Tuning a minibinder against peptidyl-tRNA hydrolase

The target is peptidyl-tRNA hydrolase from Zoopagomycota: MSSSQFSLNQLILAGILGLGTGLVLSKLRISSLLAKCQATKPTPKLKFDPSEEEFKLVLVIRTDLGMTKGKVAAQCSHATLACYKDSMENNEEVLEEWEYNGQPKITLKCDSEEEMVKLQAKARSLGLCAHSIKDAGRTQIPAGSRTVLGVGPGPVSMVNSVTGHLKLY

The starting binder, the first baseline, is: QDFDLDDGKDEMYEITVKNKSGKKHYFRILIMEDGKTNFFYEPNEDEIFEPLEDFEEMLDLMEEILDEQ

Every structure and every change in binding here comes from computation, not measurement.

Binder Asp4 pairs backbones with target Lys134, Tyr13 touches target Ile12 and Lys41, and Ile15 touches target Cys37 and Ala39. Is predicted binding better after changing aspartate 4 to glutamine, tyrosine 13 to phenylalanine and isoleucine 15 to valine? No, it is worse, so the baseline stays. The pairing survives, but Phe13 loses Ile12 and Val15 loses Ala39. Thinner packing may be responsible, though no edit is isolated.

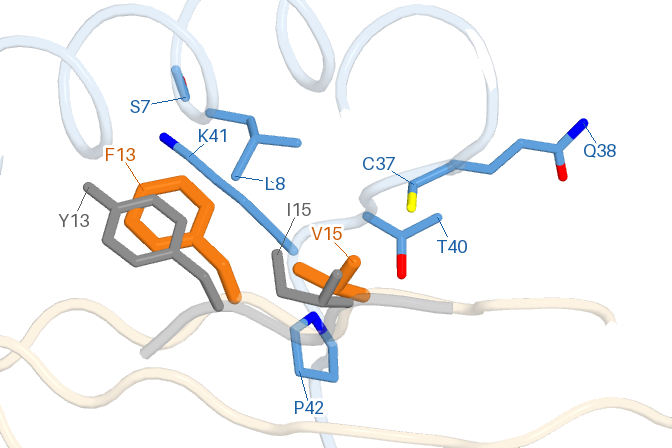
Tyrosine 13 to phenylalanine and isoleucine 15 to valine, old side chains gray and new orange, with target residues including Cys37 and Lys41 blue. Throughout, dashed lines are the polar contacts of just the one model drawn; the description keeps to bonds found in a majority of the models.

Binder Val17 meets target Cys37, and Leu59 meets target Arg29, Ile30 and Leu33. How does changing valine 17 to phenylalanine and leucine 59 to isoleucine alter recognition? Predicted recognition is about the same, and neither edit is kept. Phe17 adds target Leu33 and Lys36, while Ile59 holds only Leu33, so gain and loss may cancel.

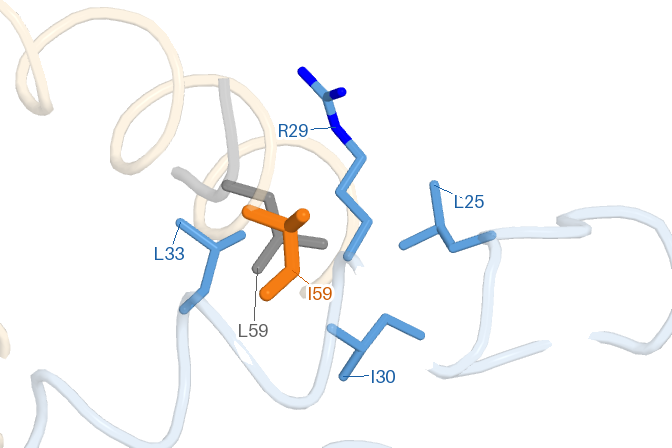
Leucine 59 to isoleucine, beside target Arg29, Ile30 and Leu33.

Binder Asp2 grazes the target, Asp6 bonds to target Gln120, Arg124, His131 and Ser132, and Tyr13 touches target Ile12 and Lys41. Does changing aspartate 2 to tryptophan, aspartate 6 to asparagine and tyrosine 13 to tryptophan loosen or tighten the grip? Neither; the modelled grip is essentially unchanged, and the baseline stays. Asn6 keeps only Ser132, a loss perhaps offset by Trp13 spreading onto target Ser4, Ser7 and Leu8.

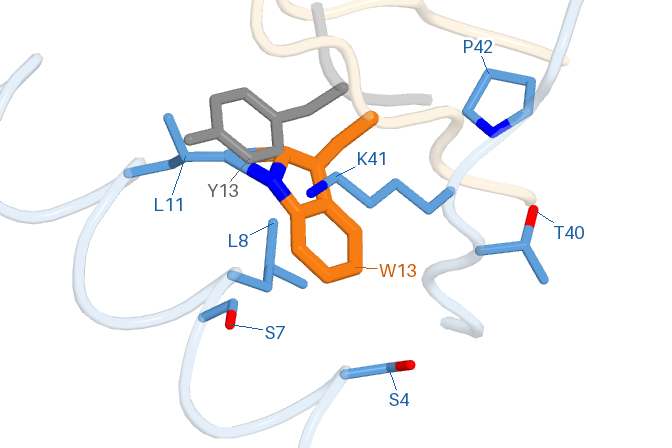
Tyrosine 13 to tryptophan, near target Ser4, Leu8 and Lys41.

Binder Gly8 brushes target Arg124, and Phe49 rests on target Leu126. Does changing glycine 8 to glutamate and phenylalanine 49 to threonine make the binder stickier? No, it is predicted to be less sticky, and both edits are dropped. Glu8 bonds to target His131 but approaches target Asp86, while Thr49 leaves Leu126. Charge repulsion and lost hydrophobic cover could each contribute.

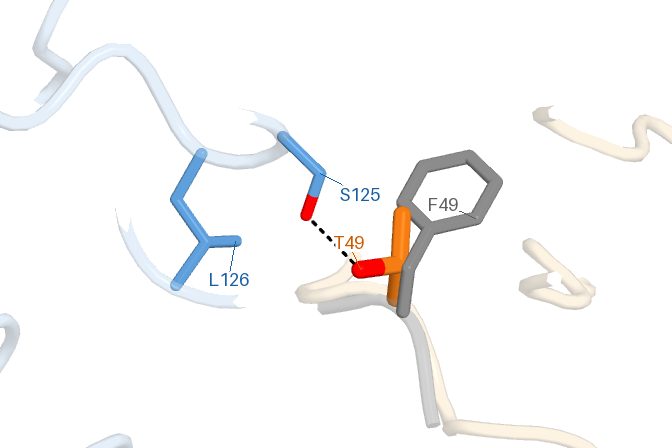
Phenylalanine 49 to threonine, beside target Ser125 and Leu126.

Phe55, on the binder's helix, lies against target Ile16 and Ile30. Does the phenylalanine 55 to methionine variant retain, exceed or fall short of the baseline's predicted binding? It exceeds it and becomes the baseline. Met55 touches target Leu17 and Ile30, while binder Tyr13 and Ile15 gain target Leu13. A flexible hydrophobic chain probably settles between these target helices more easily than a rigid ring.

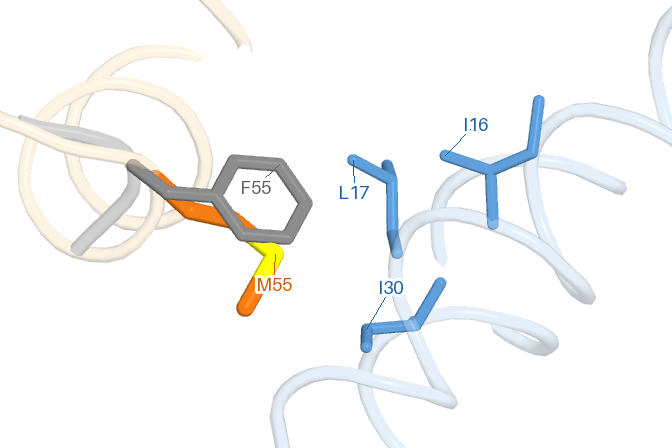
Phenylalanine 55 to methionine, among target Ile16, Leu17 and Ile30.

Phe3, on the binder's first strand, contacts target His78 and Ile133. Does phenylalanine 3 to tyrosine weaken or strengthen binding? Neither; predicted binding is steady, and the edit is not kept. Tyr3 has the same partners, so its hydroxyl seems to add little.

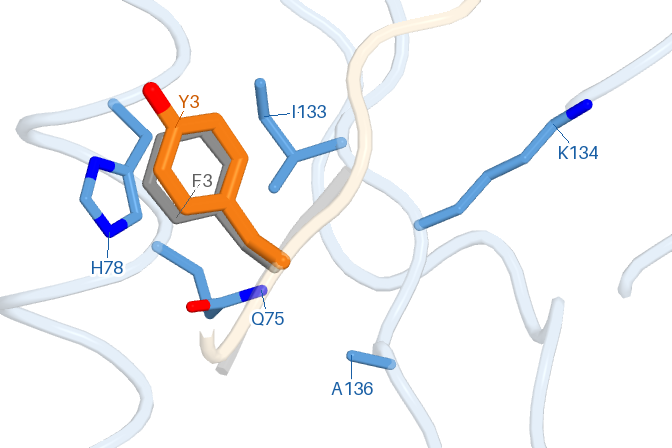
Phenylalanine 3 to tyrosine, beside target His78 and Ile133.

Binder Met12 spans target Pro42, Pro44 and Ser125, and Ile31 touches target Ile16. Is predicted binding better after changing methionine 12 to threonine and isoleucine 31 to phenylalanine? No, it is worse, and the baseline stands. Phe31 adds target Ile12 and Gly15, but Thr12 reaches only Pro42. Threonine may be too short, or the new ring may displace its neighbours.

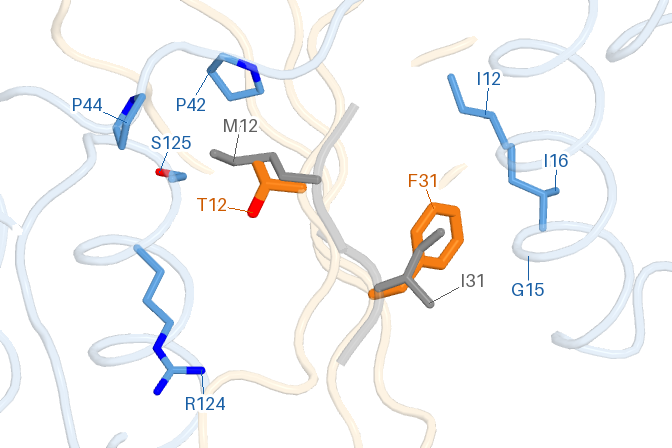
Methionine 12 to threonine and isoleucine 31 to phenylalanine, with target Ile16, Pro42 and Pro44.

Binder Asp10 forms a salt bridge with target Arg124, and Asn38 touches target Ala121. How does changing aspartate 10 to tyrosine and asparagine 38 to tyrosine alter recognition? Predicted recognition improves, and both edits enter the baseline. Tyr10 lies against Arg124 without the bridge, and Tyr38 covers target Val117 as well as Ala121. Broad rings may suit this helix face, though neither earns the credit alone.

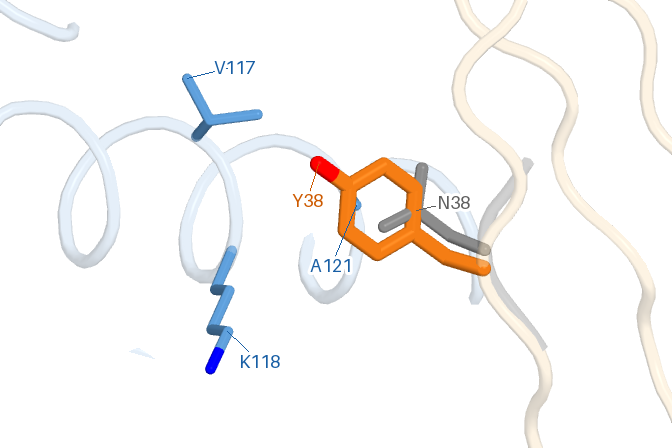
Asparagine 38 to tyrosine, beside target Val117, Lys118 and Ala121.

Binder Asp2 now pairs with target Arg138, and Arg28 hydrogen-bonds to the backbone of target Ser125. Would changing aspartate 2 to leucine and arginine 28 to tryptophan weaken or strengthen the grip? It greatly weakens the computed grip, so both are dropped. The new side chains still touch those partners, but packing apparently cannot replace the polar bonds.

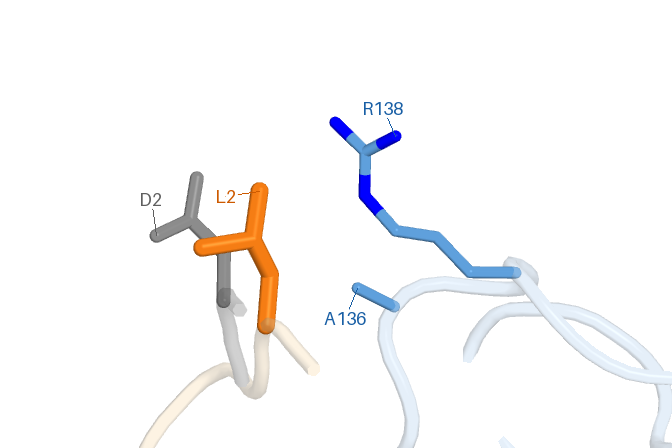
Aspartate 2 to leucine, near target Ala136 and Arg138.

Binder Asp4, Asp6 and Glu14 pair backbones with target Lys134, Ser132 and Thr40, respectively. Does changing aspartate 4 to glutamate, aspartate 6 to glutamate and glutamate 14 to aspartate make the binder stickier? No, it is modelled as less sticky, and the baseline stays. The pairings persist, and Glu6 even gains salt bridges to target Arg124 and Arg146. The contacts do not readily explain the decline.

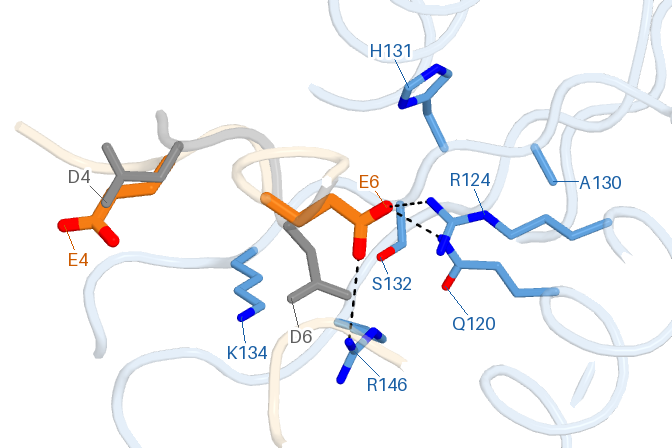
Aspartates 4 and 6 to glutamate, with target Arg124, Ser132, Lys134 and Arg146.

Binder Tyr10 leans on target Arg124, and Glu47 pairs with target Lys47. Does a variant changing tyrosine 10 to aspartate and glutamate 47 to aspartate match, exceed or fall short of the baseline's predicted binding? It falls short and is set aside. Asp10 regains its salt bridge and Asp47 keeps its own, so the missing ring or shorter reach may matter more than charge.

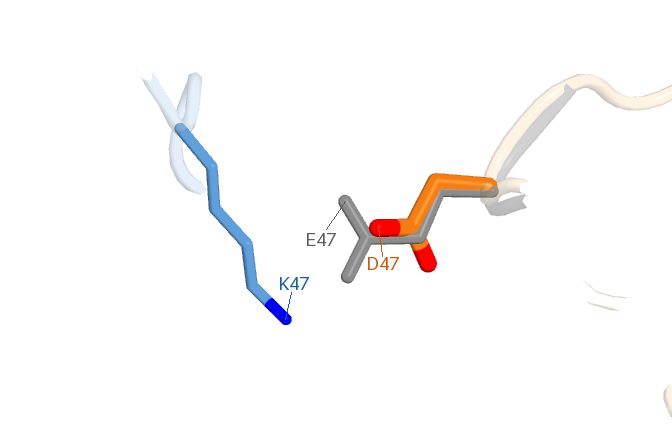
Glutamate 47 to aspartate, beside target Lys47.

Binder Glu11 pairs with target Lys41, Glu14 meets target Thr40 and Pro42, and Ile29 touches target Ile16. Does changing glutamate 11 to aspartate, glutamate 14 to leucine and isoleucine 29 to leucine weaken or strengthen binding? Predicted binding weakens sharply, and none is kept. All three retain their partners, leaving the large drop unexplained.

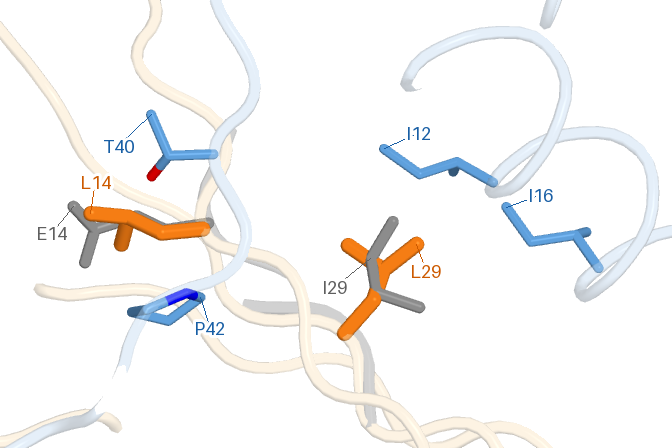
Glutamate 14 to leucine and isoleucine 29 to leucine, with target Ile16, Thr40 and Pro42.

Binder Leu59 sits against target Arg29, Ile30 and Leu33. Is predicted binding better after leucine 59 to valine? No, it is about unchanged, and leucine stays. Val59 touches target Leu25 and Leu33, suggesting that this position accepts several branched hydrophobic shapes.

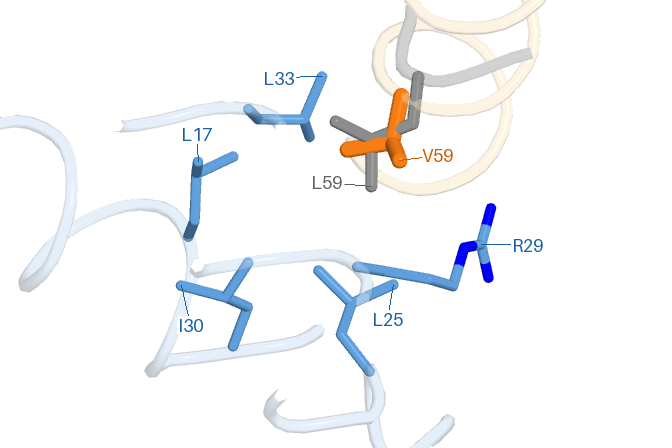
Leucine 59 to valine, near target Leu25, Arg29 and Leu33.

Ile15, on the binder's second strand, nestles against target Leu34, Cys37 and Ala39. How does isoleucine 15 to histidine alter recognition? Predicted recognition worsens, so isoleucine stays. His15 only skims Cys37, probably because a polar ring fits this hydrophobic patch poorly.

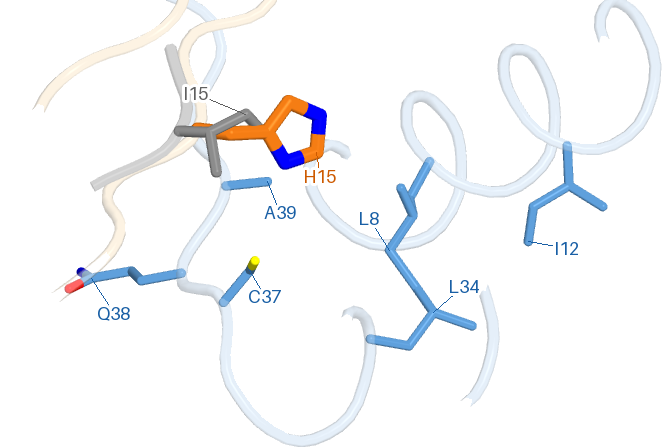
Isoleucine 15 to histidine, beside target Leu34, Cys37 and Ala39.

Binder Leu5, Asp6 and Phe49 engage target Ala82, Ser132 and Leu126, respectively. Does changing leucine 5 to alanine, aspartate 6 to glutamate and phenylalanine 49 to alanine loosen or tighten the grip? The predicted grip loosens, and the baseline stays. All three now make only glancing contact, and the alanines are plausibly too small to fill the vacated space.

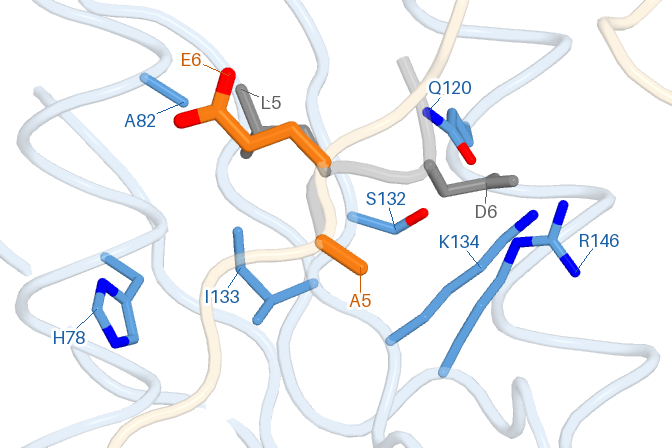
Leucine 5 to alanine and aspartate 6 to glutamate, near target Ala82 and Ser132.

Binder Asp4 and Glu14 pair backbones with target Lys134 and Thr40, while Tyr13 touches target Leu8, Ile12 and Lys41. Does changing aspartate 4 to glutamate, tyrosine 13 to phenylalanine and glutamate 14 to glutamine make the binder stickier? Yes, it is predicted to be stickier and becomes the baseline. The pairings hold, and Phe13 trades Leu8 for target Asn9 and Leu13. Phe13 also appears in an earlier, worse variant, so the surrounding edits probably matter.

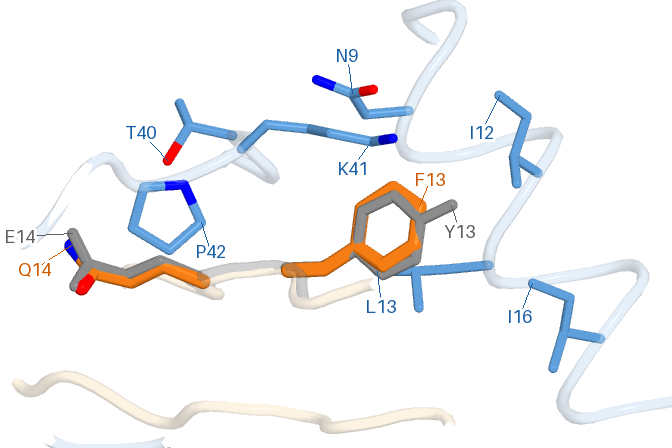
Tyrosine 13 to phenylalanine and glutamate 14 to glutamine, with target Asn9, Leu13 and Thr40.

Binder Tyr10 rests on target Arg124, and Glu50 forms a salt bridge with target Lys122. Does a variant changing tyrosine 10 to valine and glutamate 50 to leucine retain, exceed or fall short of the baseline's predicted binding? It falls far short and is dropped. Val10 still touches Arg124, but Leu50 finds no lasting partner. Losing the bridge, the ring or both may be the cause.

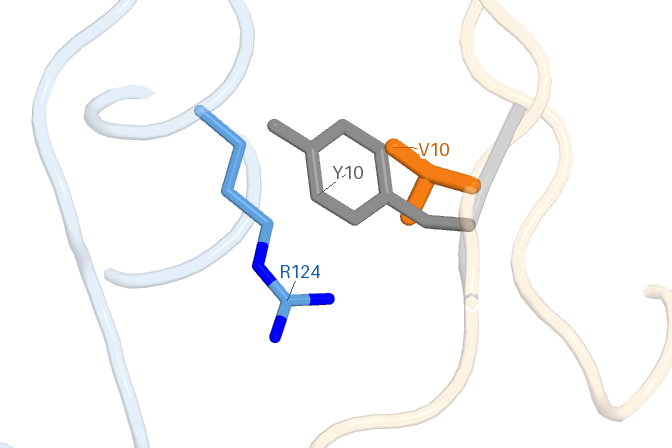
Tyrosine 10 to valine, beside target Arg124.

Binder Phe3 touches target His78 and Ile133, Asp6 bonds to target Gln120, Arg124, His131 and Ser132, and Arg28 bonds to target Ser125. Does changing phenylalanine 3 to tryptophan, aspartate 6 to serine and arginine 28 to leucine weaken or strengthen binding? It greatly weakens predicted binding, and the baseline stands. Trp3 loses Ile133, Ser6 bonds only to Ser132, and Leu28 merely touches Ser125. Binder Asp7 takes over several of Asp6's partners, so suspicion falls partly on losing Arg28.

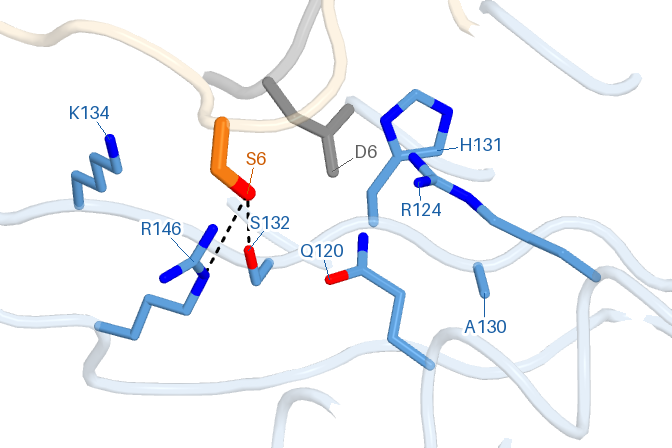
Aspartate 6 to serine, among target Gln120, Arg124, His131 and Ser132.

The best design carries Glu4, Tyr10, Phe13, Gln14, Tyr38 and Met55, and is predicted to bind far better than the start: QDFELDDGKYEMFQITVKNKSGKKHYFRILIMEDGKTYFFYEPNEDEIFEPLEDMEEMLDLMEEILDEQ

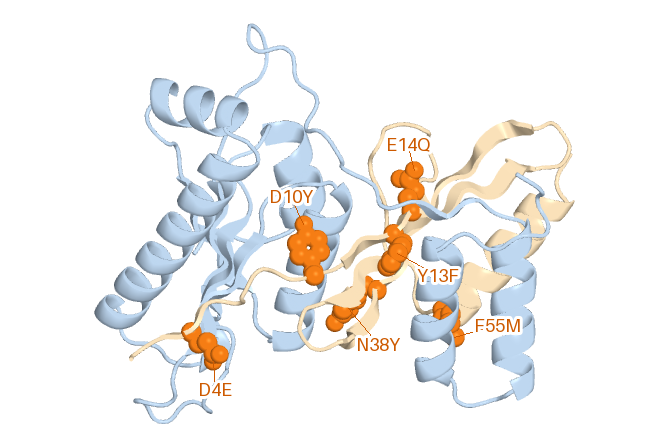
The final complex, with the target pale blue, the binder pale orange and side chains that differ from the start as orange spheres.

The predictions favor a binder whose strands pair with two stretches of target backbone: binder positions 4 and 6 with Lys134 and Ser132, and positions 14 and 16 with Thr40 and Gln38. Hydrophobic packing surrounds this frame. Single edits support methionine over phenylalanine at 55, against target Leu17 and Ile30, and isoleucine over histidine at 15. Position 3 accepts phenylalanine or tyrosine, and 59 tolerates different branched hydrophobic side chains.

Less certainly, because the edits come in groups, the predictions favor tyrosines at binder positions 10 and 38 along the target helix bearing Val117 and Arg124, with substantial hydrophobic side chains at 5, 12 and 49. They also favor keeping binder Asp6 in its polar network, Arg28 on the backbone of target Ser125, and Glu50 opposite target Lys122. They argue against shrinking those hydrophobic side chains, making polar anchors greasy, placing an acid near target Asp86, or assuming that an extra salt bridge must help.